Client: What is the starting design, and how does it sit on its target?

Consultant: The target is a peptidoglycan-binding domain-containing protein from an unclassified Streptomyces, possibly just one domain of it. Everything said here about structures and binding comes from computation rather than measurement.

Client: The target sequence is: MTVIPSTSGVSAAGIEAQCSLVRASRDLGHAGMNPGTVDGIFGRNSQNAMREFQRWVNRTFGAGSVAEDGLPGPESWPYLRRFF

The binder, a nanobody, starts as: QVQLQESGGGLVQAGGSLRLSCAASGNSFSKLLIGWYRQAPGKERELVASIFNDGFANYADSVKGRFTISRDNAKNTVYLQMNSLKPEDTAVYYCAALDFAGGRGSWREPEAYDYWGQGTQVTVSS

Co-folded model of the target and the binder:
């Protein structure tokens, strides 16, 4: 998946990203990465969780590895896919 | 390219301890997820422990509280301290590394790991 999810409607990218964030929250012990409900709508809670994940990526693999914008784009998806 | 070399295996009595080392050569060590897998005769390979570059570690339930994984990025080395060893811990132990930004697959699956050591035998006698 390389598509940025819709922030206002249900999307497959939104579901995939939300599911991966739930698994990352559990696997990494970071509750702030949990987006809440997996409904496919990548709203504020999902974007906040994604931002926490992106911060973790930059801390772990080097500053500037990904944008910390709360949206899973082409830079962030490779890291997020490890938690499918 | 990354090359991994395990050391520290051997024969030990139940209740004893061993420390395995995994030395990595090449560049990119700081970007690798490093883990230990083990395979007993007649069984599938299973994840034992893994450690991220920031030191966050994950363990299989069967080894929690007994094994400790650690990472020395200055020496490009990952360690597995194995305490309170049991006969069921007998296996070949493999060091494995995953380039987290590359490839595909869940970090939990052995098929996602790009680099593997040759393995070191651990035998725990009763």
């Amino acid at each position: 998946m390389t598509v940025i999810p819709s922030t206002s409607g249900v999307s497959a990218a939104g579901i995939e990203a939300q599911c991966s964030l739930v698994r990352a929250s559990r696997d990494l012990g970071h509750a702030g990465m949990n987006p809440g409900t997996v409904d496919g709508i990548f709203g504020r809670n999902s974007q906040n969780a994604m931002r926490e994940f992106q911060r973790w990526v930059n801390r772990t693999f080097g500053a500037g590895s990904v944008a910390e914008d709360g949206l899973p784009g082409p830079e962030s998806w490779p890291y997020l896919r490890r938690f499918f | 390219q990354v090359q991994l070399q395990e050391s520290g295996g051997g024969l030990v009595q139940a209740g004893g301890s061993l420390r395995l080392s995994c030395a990595a050569s090449g560049n990119s060590f700081s970007k690798l997820l490093i883990g230990w897998y083990r395979q007993a005769p007649g069984k599938e390979r299973e994840l034992v422990a893994s450690i991220f570059n920031d030191g966050f570690a994950n363990y299989a339930d069967s080894v929690k509280g007994r094994f400790t994984i650690s990472r020395d990025n200055a020496k490009n080395t990952v360690y597995l301290q194995m305490n309170s060893l049991k006969p069921e811990d007998t296996a070949v132990y493999y060091c494995a590394a995953l380039d987290f930004a590359g490839g595909r697959g869940s970090w939990r699956e052995p098929e996602a790991y790009d680099y593997w050591g040759q393995g070191t035998q651990v035998t725990v006698s009763s």

Consultant: Numbering runs sequentially along each chain, without an antibody scheme. The binder's CDR3 wraps around the target's Arg82, hydrogen-bonding to it through the loop's backbone. Within CDR3, Phe100 nestles among the target's Trp56, Phe61, Tyr79, Arg82 and Phe83, while Trp107 and Arg108 engage the target's Asp27. In CDR2, Phe52 rests on the target's Leu28 and Trp56, and CDR1's Lys31 bonds to the backbone of the target's Phe61.

Client: What happens with F52Y in CDR2 and S106E in CDR3?

Consultant: The pair is predicted to strengthen binding and becomes the running best. Tyr52 keeps the old packing and also reaches the target's Thr60 and Phe61. Ser106 only grazed the target, whereas Glu106 lies against its Phe83, though near the like-charged Asp27. The binder's Lys31 and Asp54 lose hydrogen bonds. Broader packing may outweigh those costs, but neither substitution can be credited alone.

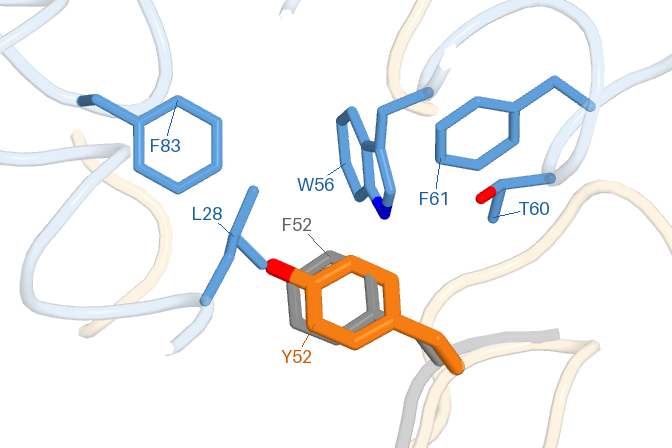
F52Y beside the target's Leu28, Trp56, Thr60 and Phe61, with the old side chain gray, the new one orange and target residues blue. Dashes in these pictures mark polar contacts in a single prediction; a bond that most other predictions lack is treated as absent in the text.

Client: And adding S30R in CDR1 with N53Y in CDR2?

Consultant: Predicted affinity increases, so both join the running best. Ser30 merely brushed the target's Thr60; the long Arg30 hydrogen-bonds to the backbone of the target's Arg59 and Thr60 and leans on Phe61. Tyr53 gives up the bond Asn53 made to that Thr60 backbone. Arginine, a good donor to exposed carbonyls, looks the likelier contributor, though it is not isolated.

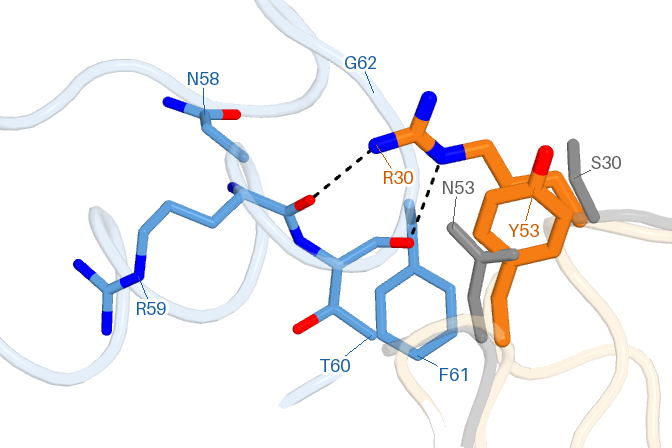
S30R and N53Y with the target's Arg59, Thr60 and Phe61.

Client: What about F100Y in CDR3?

Consultant: It is predicted to weaken binding greatly. Tyr100 keeps most of the phenylalanine's contacts but loses the target's Trp56. This largely aromatic pocket probably has little room, or no partner, for an added hydroxyl.

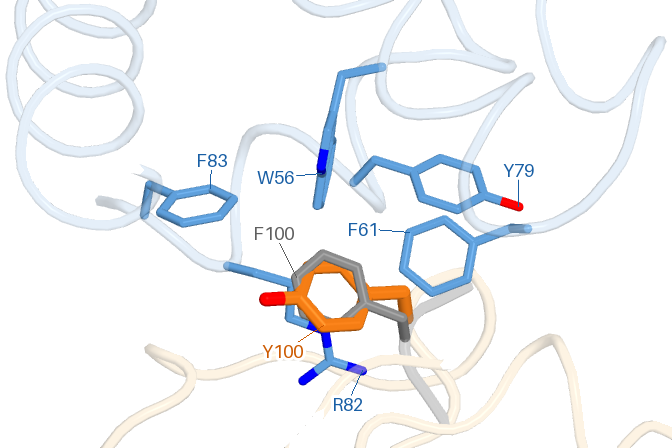
F100Y among the target's Trp56, Phe61, Tyr79, Arg82 and Phe83.

Client: How do G102L and E106S, both in CDR3, fare?

Consultant: The design ranks about the same and is not carried forward. Leu102, like the glycine, only skims the target. Ser106 sheds the repulsion from the target's Asp27 but also the packing on its Phe83 and Phe84. The binder's Arg104 loses its bond to the target's Arg82, while its Ala112 and Asp114 engage that residue. Gains and losses may cancel.

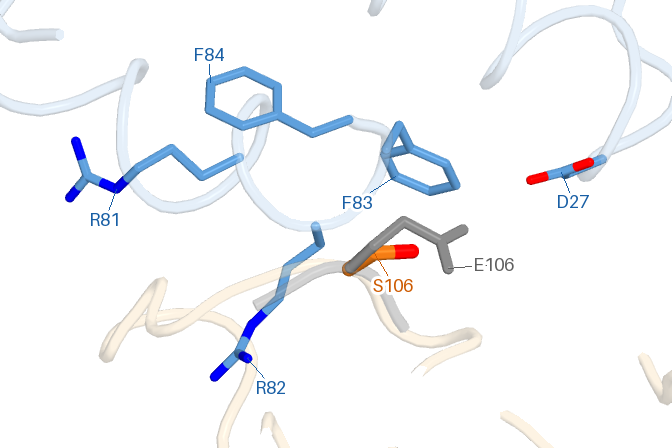
E106S near the target's Asp27, Arg82, Phe83 and Phe84.

Client: What does R108Y do in CDR3?

Consultant: It is predicted to impair binding. Arg108 forms a salt bridge with the target's Asp27, despite the target's Arg26 nearby. Tyr108 finds no lasting contact, and the binder's Glu106 slips off the target's Phe83. The lost charge pair is the likely cause.

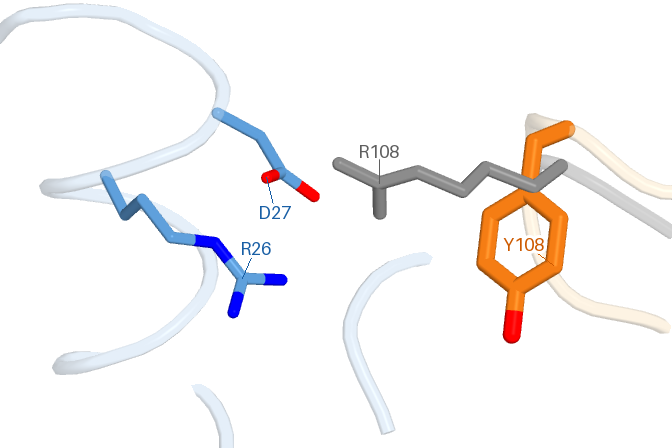
R108Y with the target's Arg26 and Asp27.

Client: And the CDR3 neighbours D99F and F100N together?

Consultant: This design ranks far worse. No reliable bound arrangement emerges, so new contacts cannot be read. Asp99 bonded to the target's Arg82 through its backbone, while Phe100 filled the aromatic pocket, which a small, polar asparagine would probably fill poorly.

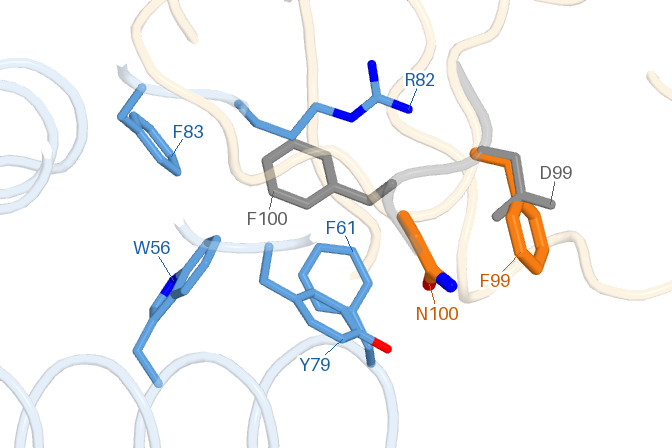
D99F and F100N laid onto the earlier design's pose, with the target's Trp56, Phe61, Tyr79, Arg82 and Phe83.

Client: What about G102L by itself?

Consultant: Predicted affinity is essentially unchanged, and the running best stays. Glycine grazed the target's Arg82, and leucine adds only a glancing touch of its Pro78. The binder's Arg104 again loses its backbone bond, without evident cost. This position seems to offer a hydrophobic side chain little to grip.

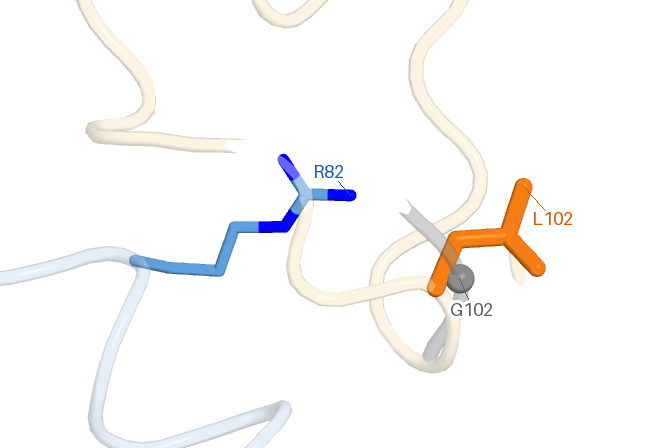
G102L beside the target's Arg82.

Client: How does R108H compare?

Consultant: It is predicted to diminish binding. Histidine is shorter than arginine and mostly uncharged; it loses the salt bridge to the target's Asp27 and holds no steady contact. The binder's Trp107 gains packing on the target's Arg82, but its Glu106 leaves Phe83. As with tyrosine, the result suggests a need for a long, positive side chain.

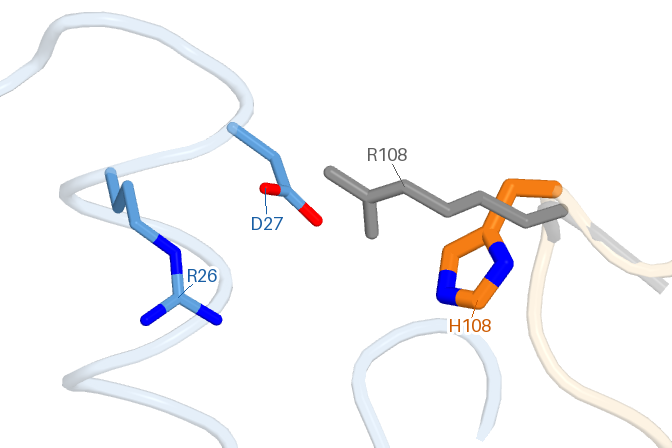
R108H with the target's Arg26 and Asp27.

Client: What if Y52W is combined with R108W?

Consultant: Predicted affinity decreases sharply. Trp52 trades the target's Thr60 for Phe83, and the binder's Phe100 loses the target's Trp56. Trp108 forfeits the salt bridge and only brushes the target's Arg23. A new salt bridge from the binder's Glu106 to that Arg23 evidently cannot compensate. Either tryptophan could contribute to the drop.

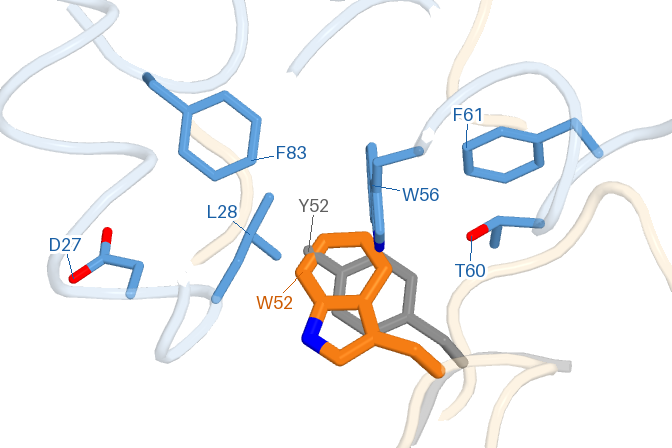
Y52W among the target's Leu28, Trp56, Thr60, Phe61 and Phe83.

Client: And R30N in CDR1 with G103I in CDR3?

Consultant: Binding is predicted to weaken severely, and the binder has no dependable placement. Asparagine may be too short for Arg30's bonds to the target's Arg59 and Thr60 backbone. Gly103 scarcely touched the target, but a branched isoleucine could distort its loop. The effects cannot be separated.

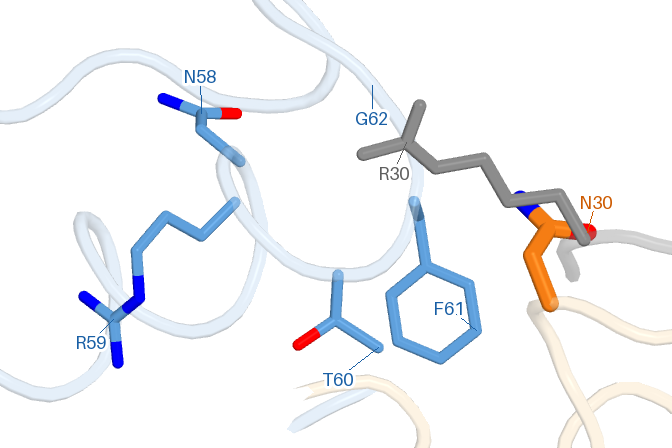
R30N near the target's Arg59, Thr60 and Phe61.

Client: What comes of F100L with E106S?

Consultant: The design ranks much worse, with too uncertain a pose to assign contacts. E106S removes packing on the target's Phe83 and Phe84, but it was tolerated alongside G102L, so suspicion falls on Leu100. Leucine is hydrophobic, yet lacks the flat ring that probably suits the target's aromatic pocket.

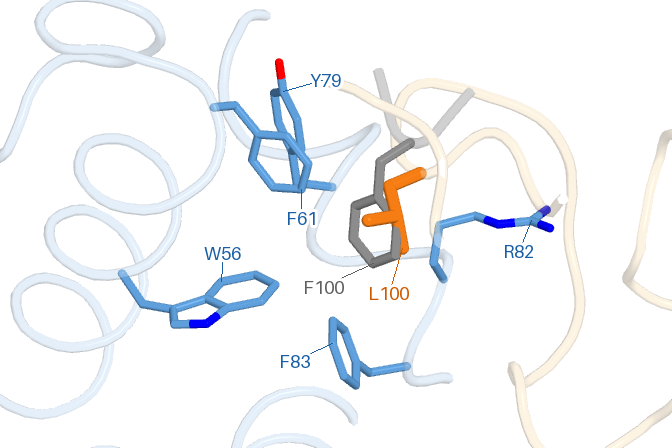
F100L with the target's Trp56, Phe61, Tyr79, Arg82 and Phe83.

Client: What about D99F alone?

Consultant: It is predicted to boost binding and enters the running best. Phe99 makes the same backbone bond to the target's Arg82 as Asp99, and the binder's Glu106 loses its packing on the target's Phe83, so the contacts do not explain the gain. The result does point to F100N as the trouble in the earlier pairing.

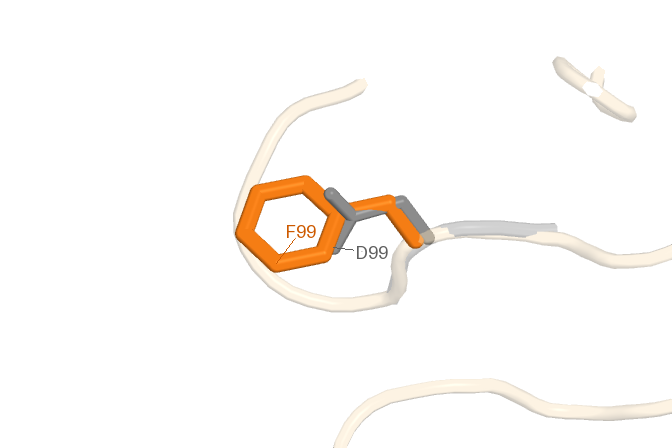
D99F, with no target residue close enough to be drawn.

Client: How about L98R and A101V in CDR3?

Consultant: Together they are predicted to impair binding heavily, and no trustworthy pose is found. Leu98 lay against the target's Arg82, and Ala101 against its Tyr79. Arg98 could bring like charges together, and valine could crowd the tyrosine, but both explanations are inferences.

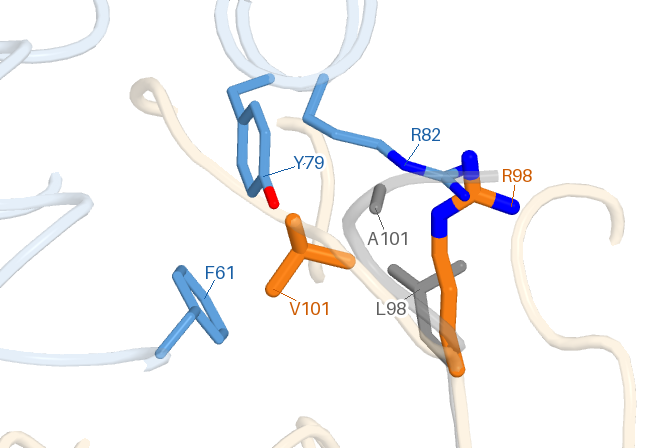
L98R and A101V laid onto the earlier design's pose, with the target's Phe61, Tyr79 and Arg82.

Client: And Y52W paired with G103S?

Consultant: Predicted affinity decreases steeply. Ser103, like the glycine, hardly meets the target. Trp52 gains the target's Phe83 but lets go of Thr60 and Phe61, and the binder's Phe100 again loses the target's Trp56. Seeing that in both Trp52 designs suggests the larger ring disturbs the neighbouring pocket, although serine may also strain CDR3.

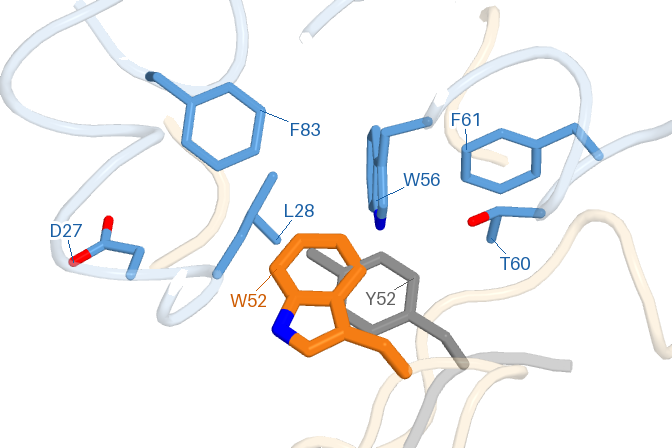
Y52W with the target's Leu28, Trp56, Thr60, Phe61 and Phe83.

Client: What about L32Y in CDR1 with E106S?

Consultant: The ranking barely moves, so the running best stands. Neither Leu32 nor Tyr32 holds a contact with the target. Ser106 removes the like charge near the target's Asp27 but makes only faint contacts. Position 106 appears to accept either residue.

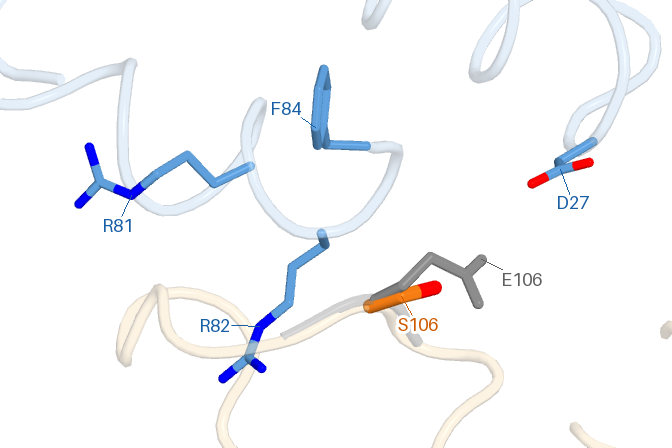
E106S near the target's Asp27, Arg81, Arg82 and Phe84.

Client: What does G105W do in CDR3?

Consultant: It is predicted to diminish binding substantially. Trp105 stacks against the target's Arg82, but the backbone bonds from Gly105 and the binder's Arg104 to that residue disappear. The Arg104 bond was dispensable with G102L, so the cost more likely lies in Gly105's own bond or the loop shape glycine permits.

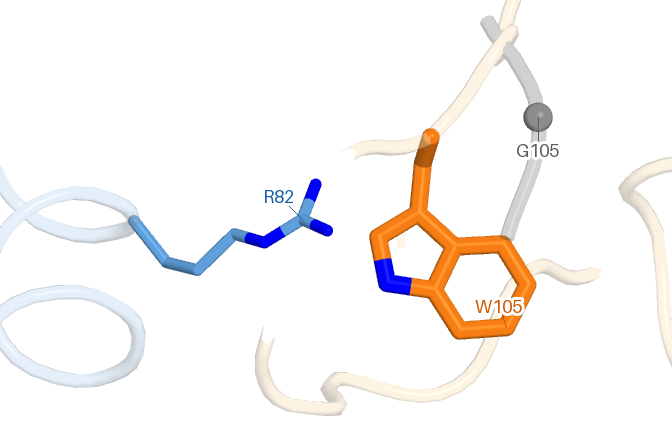
G105W beside the target's Arg82, with the old binder laid onto the new pose.

Client: And I34M in CDR1?

Consultant: It ranks far worse, and the complex cannot be modelled with confidence. Ile34 had no steady contact with the target, so contacts offer no explanation. It may support the binding loops from within the nanobody.

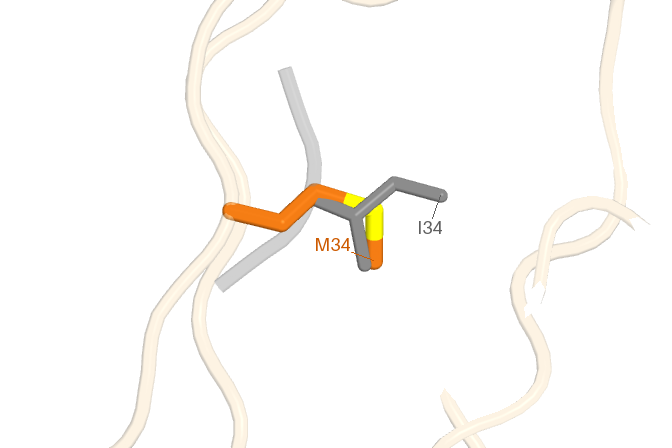
I34M, with no target residue near enough to be drawn.

Client: Which design is best overall?

Consultant: The one carrying S30R, F52Y, N53Y, D99F and S106E. It ranks far better than the start, and its interface is predicted with confidence.

Its sequence is: QVQLQESGGGLVQAGGSLRLSCAASGNSFRKLLIGWYRQAPGKERELVASIYYDGFANYADSVKGRFTISRDNAKNTVYLQMNSLKPEDTAVYYCAALFFAGGRGEWREPEAYDYWGQGTQVTVSS

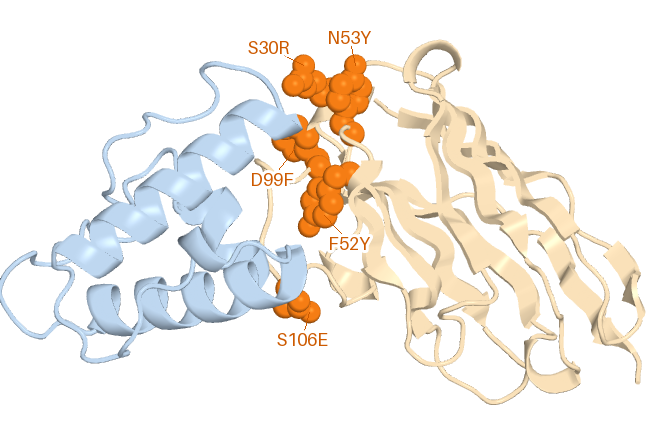
The whole final complex, with the target pale blue, the binder pale orange and side chains that differ from the start as orange spheres.

Client: What does this target want from a binder?

Consultant: The predictions favor phenylalanine at binder position 100, filling the pocket of the target's Trp56, Phe61, Tyr79, Arg82 and Phe83, with Tyr52 packed alongside. They favor a CDR3 backbone that hydrogen-bonds to the target's Arg82, with glycine at 105, and Trp107 and a positive Arg108 facing the target's Asp27. The binder's Arg30 appears to suit the backbone of the target's Arg59 and Thr60, and Phe99 helps for reasons the contacts leave open. Binder positions 32, 102 and 106 seem tolerant.

The predictions argue against replacing the binder's Phe100, Gly105, Arg108 or Ile34. With less certainty, since these changes came only in pairs, they also disfavor tryptophan at 52, arginine at 98, valine at 101, asparagine at 30 and anything larger than glycine at 103.